User: The target is a DUF6884 domain-containing protein, or possibly one domain of it, and the binder is a 93-residue minibinder.

Target: MSNTTAAQLVIIPCASAKREGVHAAAELYTSANFANTLRNAQAIAADMDNAKVMILSAKYGLVDLDQELASYDTKMGDAHCITVEGLAAQLAEIAPEAIDMYLPGAYRRTLAAAVELLNDDEDNEWISMNDVYEAAPGIGYQRGVVGQLGREALAA

Starting design: MRLLSAEEERKLLHRVQRQLSERITSPRGKRRSWYFNWASRRILAGDASEADFEEVFEGIEYFRSQGVLSEDLDEFEEVARRKYAEFLAEARR

Predicted complex (target, then binder):
């Protein structure tokens, strides 16, 4: 179980297309893009020392791949989505040393804001973050980036 | 010579990282800051390799070249060099 001891997090976004009912987070989202991103993220994390993949859910915040979630329609930016403060509380409990984020727009901004909130307090350990998509403005380009990194991790 | 407690060293590193995050905006510089943090944490914990010290000293030189000039960065360099001297003394046993 990749869980509370991981020093590095590889973070991917949830997706809108979901199964009905309650499922493990890795099984909840049904889009081909999500499946591709998850597969590559797992290869990337496996090539790292002490890392795991987590999903950023618009409703539940950061969730483990095996965490059971009820289906939802909440989108990032909705009135009922995870708050910056709620996400910061989750990060404080996880206490990662580093975060590689493979996140589009609103997901990226929300997670970055949560990290910055924690890093503004000297009592907290510094969390390093890397926005892997910084130069990748669209989903097609982002798929290319995560795909290349996953292939490189498997070749190592 | 002024000695800092472990907690003071940790808070000093935190202030340095904040200054780096505010002043280093390029992707290359941000990756350098990330490795710097990792290596610095191992140095302060007493778990550093020689490569970790090299990363920190090269990082400080790089950050100064990017215009990061601060008393906190200077003080952190002094901490790191003191710990490097201890590292070298232990390695010679």
């Amino acid at each position: 179980m990749s869980n509370t001891t991981a020093a590095q997090l590889v973070i991917i976004p949830c997706a809108s297309a979901k199964r009905e009912g309650v499922h493990a987070a890795a099984e909840l989202y049904t889009s081909a893009n999500f499946a591709n991103t998850l597969r590559n993220a797992q290869a990337i994390a496996a090539d790292m020392d002490n890392a795991k993949v987590m999903i950023l859910s618009a409703k539940y915040g950061l969730v483990d791949l095996d965490q059971e979630l009820a289906s939802y329609d909440t989108k990032m930016g909705d009135a009922h989505c995870i708050t910056v403060e709620g996400l910061a509380a989750q990060l404080a409990e996880i206490a990662p040393e580093a975060i590689d984020m493979y996140l589009p727009g609103a997901y990226r901004r929300t997670l970055a804001a949560a990290v910055e909130l924690l890093n503004d307090d000297e009592d907290n350990e510094w969390i390093s973050m890397n926005d892997v998509y910084e130069a990748a403005p669209g989903i097609g380009y982002q798929r290319g980036v995560v795909g290349q990194l996953g292939r490189e991790a498997l070749a190592a | 010579m002024r000695l800092l407690s472990a907690e003071e060293e940790r808070k000093l590193l935190h202030r340095v990282q904040r200054q780096l995050s505010e002043r280093i905006t390029s992707p290359r510089g941000k990756r350098r800051s990330w490795y710097f943090n990792w290596a610095s944490r191992r140095i302060l914990a007493g778990d550093a390799s020689e490569a970790d010290f090299e990363e920190v000293f090269e990082g400080i030189e790089y950050f100064r070249s990017q215009g990061v000039l601060s008393e906190d960065l200077d003080e952190f360099e002094e901490v790191a060099r003191r710990k490097y001297a201890e590292f070298l003394a232990e390695a010679r046993r």

How does the starting design sit?

Expert: Every structure and binding outcome here is computed, with nothing measured. The binder's first helix lays R10, K11, H14, R15 and R18 along an acidic stretch of the target, N119 to W126. Its second helix brings W34, N37, W38 and R41 against the target's strands and the loop residues E97 and E125. Each trial is compared with the parent, the best design so far, initially this one.

User: What does the replacement R10->I do?

Expert: It is predicted to be strongly deleterious. The binder's R10 hydrogen-bonds to the backbone of target E122 and rests against E125. Isoleucine's side chain cannot donate that bond, and the variant has no reliable placement on the target.

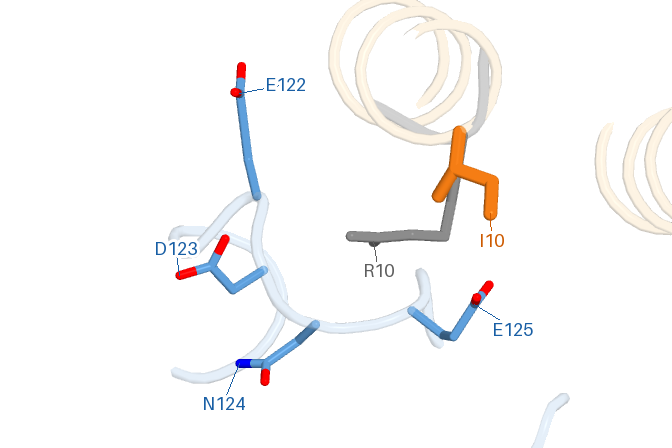
R10->I beside target E122 and E125, with the old side chain gray, the new one orange and target residues blue. Only one of the repeated predictions is pictured each time, with dashes for its possible hydrogen bonds; a bond that most other predictions lack is treated as absent in the text.

User: And R41->Y, on the second helix?

Expert: This too is predicted to be strongly deleterious. R41 forms salt bridges with target E97 and E125 and a hydrogen bond to the W126 backbone. No dependable complex emerges with tyrosine, whose rigid ring may fit poorly between these loops.

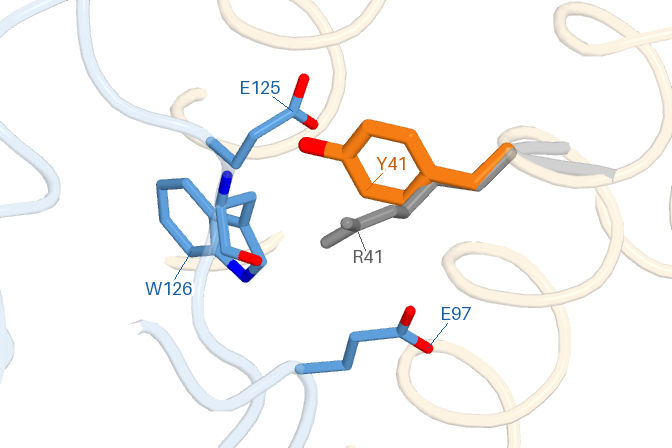
R41->Y with target E97, E125 and W126.

User: What about R10->N?

Expert: The prediction is deleterious, though less so than isoleucine. Asparagine can donate hydrogen bonds but may be too short to reach target E122. Its placement is uncertain.

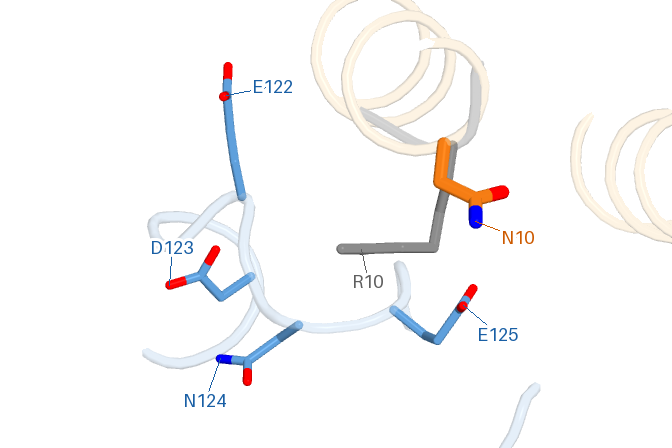
R10->N near target E122 to E125.

User: How does K11->Q fare?

Expert: It comes out as strongly deleterious. K11, on the first helix, forms a salt bridge with target D123. Glutamine is polar but uncharged, and the binding mode becomes unclear, suggesting that the charge matters.

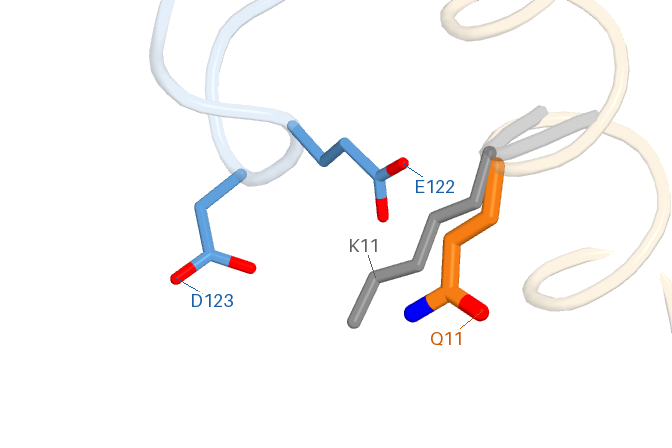
K11->Q with target E122 and D123.

User: Suppose the replacement is R10->E.

Expert: A strongly deleterious effect is predicted. The variant finds no convincing position, plausibly because it exchanges a hydrogen-bond donor for a negative charge beside the target's E122, D123 and E125.

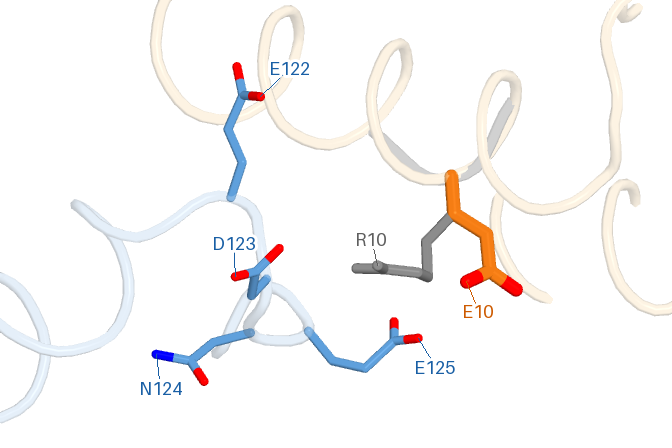
R10->E beside target E122, D123 and E125.

User: And R10->Q?

Expert: It is predicted to be deleterious. Glutamine reaches farther than asparagine, yet the complex remains doubtful. An amide apparently cannot stand in for arginine against this acidic loop.

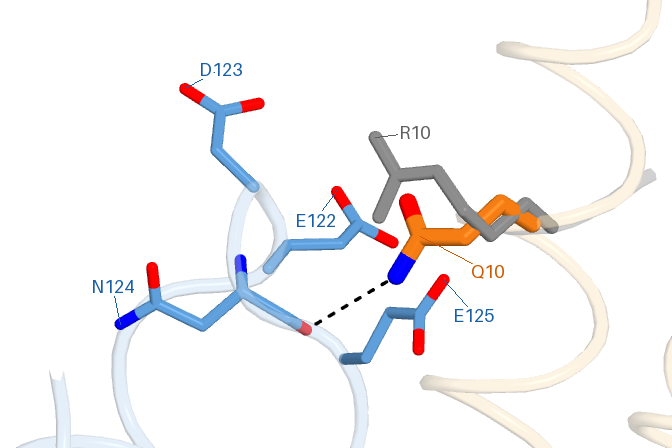
R10->Q and target residues E122 to E125.

User: What happens with Q17->L, R18->I and T25->A together?

Expert: The set is predicted to be strongly deleterious. On the first helix, Q17 and R18 lie against target W126, and R18 also holds D120 by a salt bridge and a backbone hydrogen bond. T25, in a binder loop, has no lasting contact. Losing R18 could explain the unsettled complex, but this trial cannot separate the three.

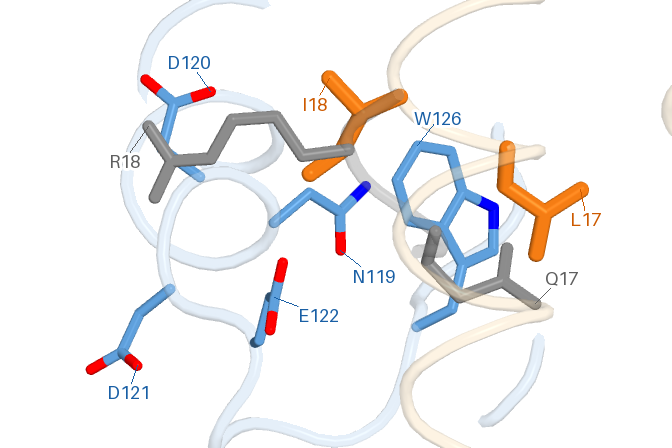
R18->I and Q17->L with target D120 and W126.

User: How about R10->S?

Expert: Serine is predicted to be deleterious. It probably falls short of arginine's partners, target E122 and E125, and yields no trustworthy arrangement. The neutral polar residues here all cost less than isoleucine or glutamate.

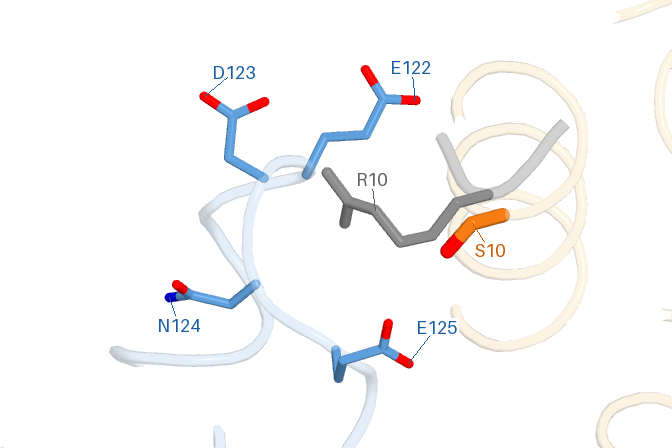
R10->S alongside target E122 to E125.

User: What of H14->Y, R15->L and R41->M?

Expert: Together they are predicted to be strongly deleterious. The binder's H14 hydrogen-bonds to the backbones of target N119 and N124 and nestles against E122 and W126, while R15 leans on E122. Tyrosine may crowd that niche, and two positive charges disappear. With the docking unresolved, no single replacement can be blamed.

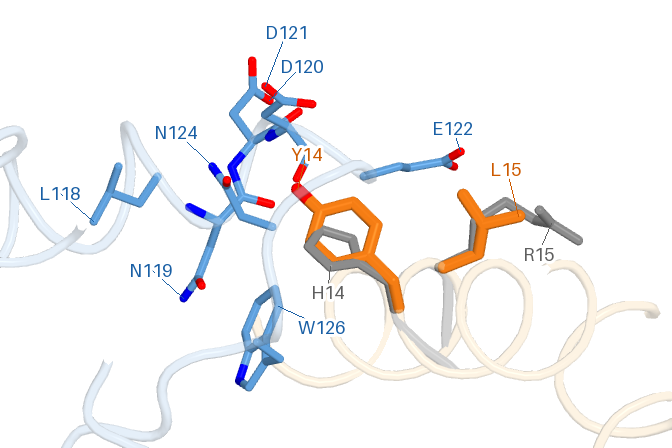
H14->Y and R15->L with target N119, E122, N124 and W126.

User: And N37->K, W38->L and R41->N, all on the second helix?

Expert: This combination is predicted to be deleterious. In the parent, N37 hydrogen-bonds to target S128, W38 covers Q8 and A98, and R41 spans E97 and E125. The variant cannot be placed reliably, and the individual effects are unknown from this trial.

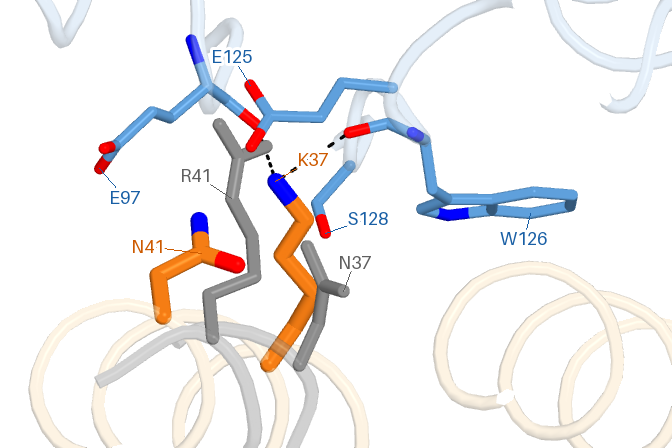
R41->N and N37->K with target E97, E125, W126 and S128.

User: What does K11->L do?

Expert: The predicted effect is strongly deleterious. Leucine offers only hydrocarbon where lysine pairs with target D123, and no clear binding mode remains.

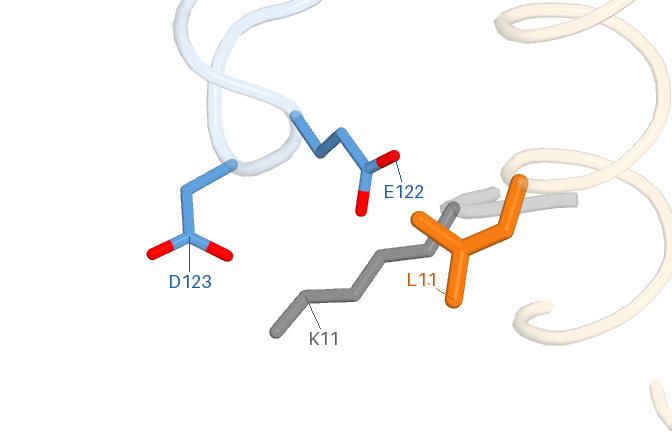
K11->L next to target E122 and D123.

User: How do R10->H, R15->E and R18->Q fare together?

Expert: They are predicted to be strongly deleterious. Three arginines that meet target D120, E122 and E125 go at once, and an acid arrives near E122. Weaker charge complementarity probably explains the uncertain complex, though each replacement's share is unknown.

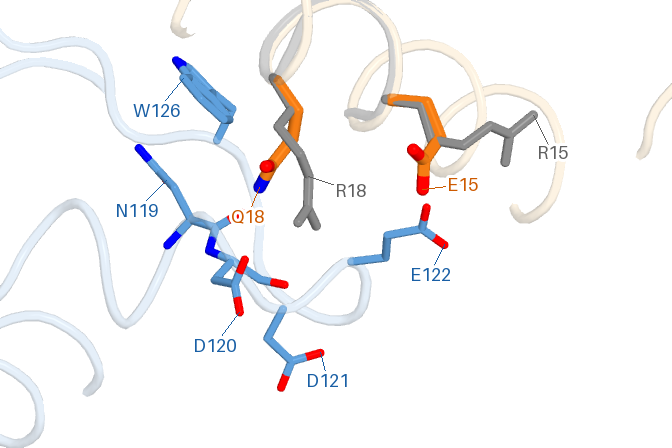
R18->Q and R15->E with target D120, E122 and W126.

User: And K11->V?

Expert: Valine is also predicted to be strongly deleterious, with no credible docking. Like glutamine and leucine, it cannot form the salt bridge to target D123, the likely common cause.

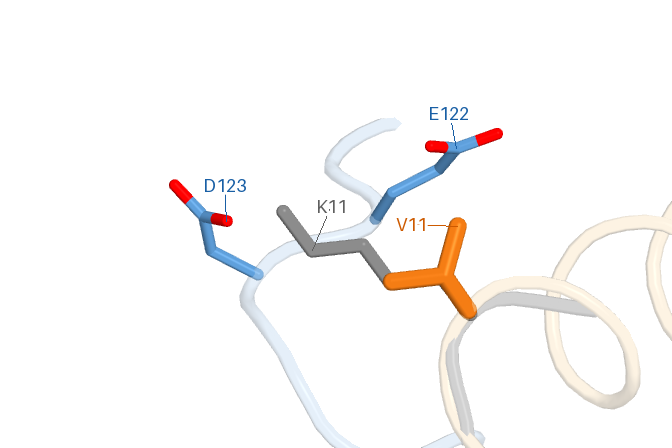
K11->V near target E122 and D123.

User: What about W38->L alone?

Expert: This replacement is predicted to be beneficial. Tryptophan presses on target Q8 and A98, whereas leucine only grazes those and E97. Meanwhile the binder's W34 gains contact with target I99 and M129, so the smaller neighbor may let it settle against the strands. This variant becomes the parent.

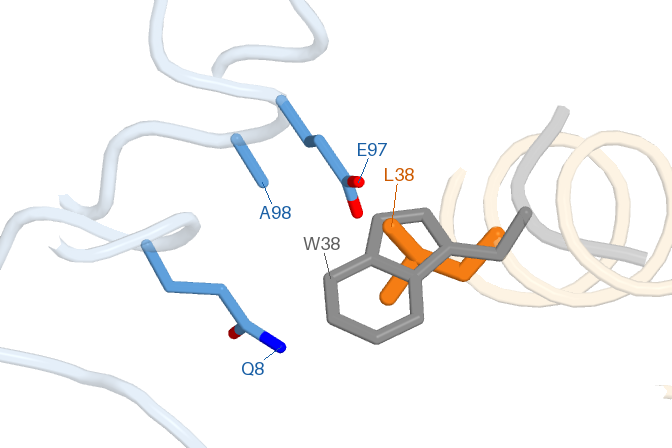
W38->L with target Q8, E97 and A98.

User: What does R41->Y do in this parent?

Expert: Once again it is predicted to be strongly deleterious. Arginine's links to target E97, E125 and W126 give way to an ill-defined complex, so a smaller residue at binder position 38 does not seem to accommodate the ring.

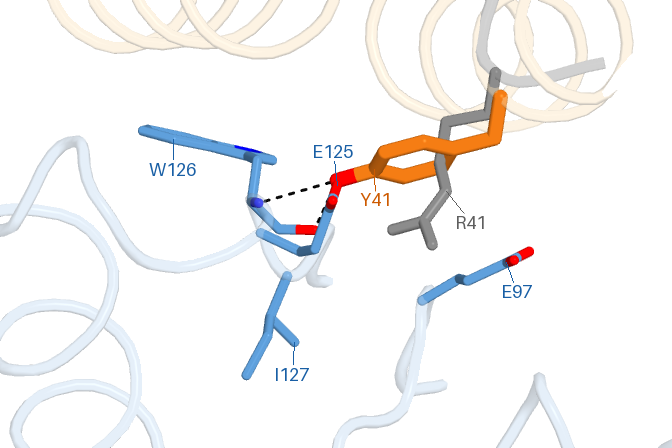
R41->Y among target E97, E125, W126 and I127.

User: And Q17->M, W34->Y and L69->E?

Expert: The trio is predicted to be beneficial. Y34 keeps tryptophan's packing on target A98, S128, M129 and N130, gives up I99, and hydrogen-bonds to D100. M17 lies on target W126 as glutamine does, and binder loop position 69 has no persistent contact before or after.

Elsewhere, the binder's N37 gains a hydrogen bond to the W126 backbone and L38 settles on E97, while R10 loses a salt bridge that the parent makes with E125. Tyrosine's hydroxyl is a plausible contributor, but no replacement is isolated. All three carry forward.

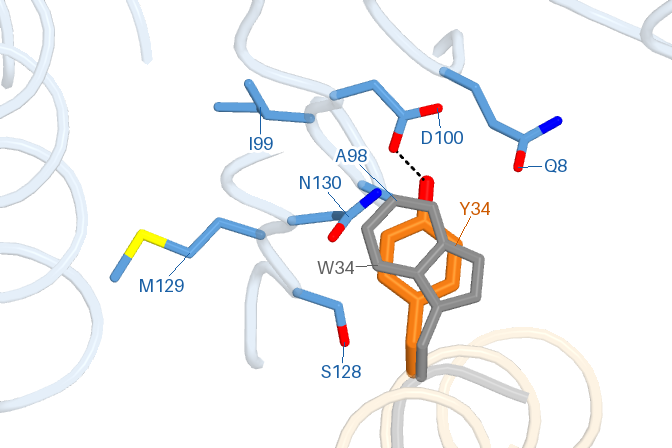
W34->Y with target A98, D100, S128, M129 and N130.

User: What about R41->N on its own?

Expert: Here the prediction is beneficial, and the replacement is kept. Asparagine rests on target E97 but gives up arginine's salt bridge to E125 and hydrogen bond to W126. The binder's R10 gains a hydrogen bond to the D123 backbone, and R18 packs on D120. The local contacts do not explain the gain, though a compact residue may let the first helix seat better.

W38->L and R41->N each help separately, which casts suspicion on N37->K in their earlier combination, although the parent differs.

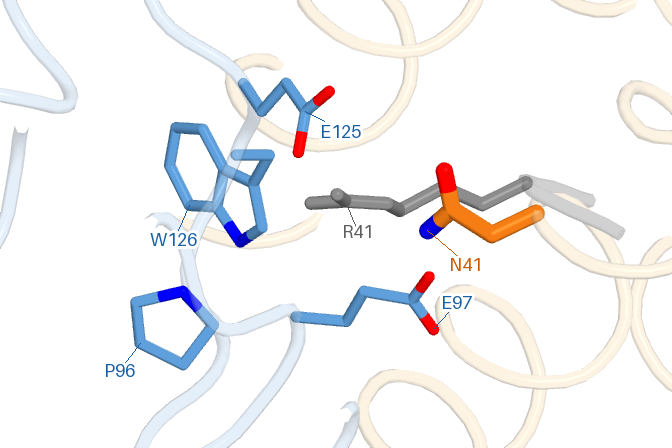
R41->N with target E97, E125 and W126.

User: Which design is best overall?

Expert: The one carrying Q17->M, W34->Y, W38->L, R41->N and L69->E. It is predicted to be far better than the start, with a confidently modelled interface.

Final design: MRLLSAEEERKLLHRVMRQLSERITSPRGKRRSYYFNLASNRILAGDASEADFEEVFEGIEYFRSQGVESEDLDEFEEVARRKYAEFLAEARR

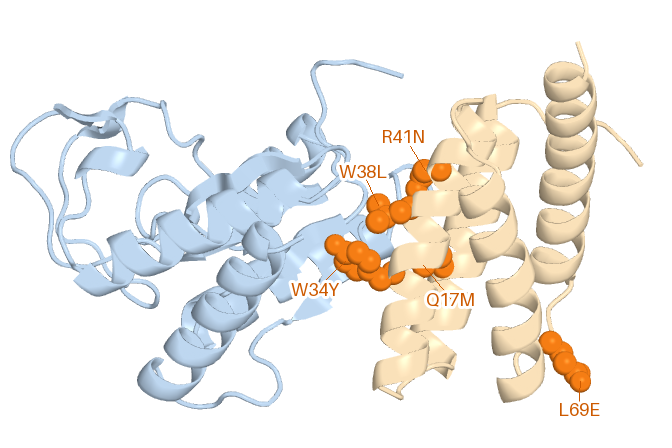
The whole final complex, with the target pale blue, the binder pale orange and side chains that differ from the start as orange spheres.

User: What does this target want from a binder?

Expert: The predictions favor long, positive side chains facing its acidic loop. The clearest cases are the binder's R10, bonding to the backbone from target E122 to N124, and K11, pairing with D123. R15 and R18 form salt bridges with E122 and D120, H14 bonds to the loop's backbone, and M17 covers W126, though these four change only in combinations.

On the second helix, the predictions favor an aromatic residue at 34 against the target's strands, with tyrosine also bonding to Q8 and D100. N37 supplies hydrogen bonds to S128 and nearby backbone, while the smaller leucine at 38 and asparagine at 41 suit the surface around E97. They disfavor neutral or acidic residues at 10, loss of the charge at 11, and tyrosine at 41.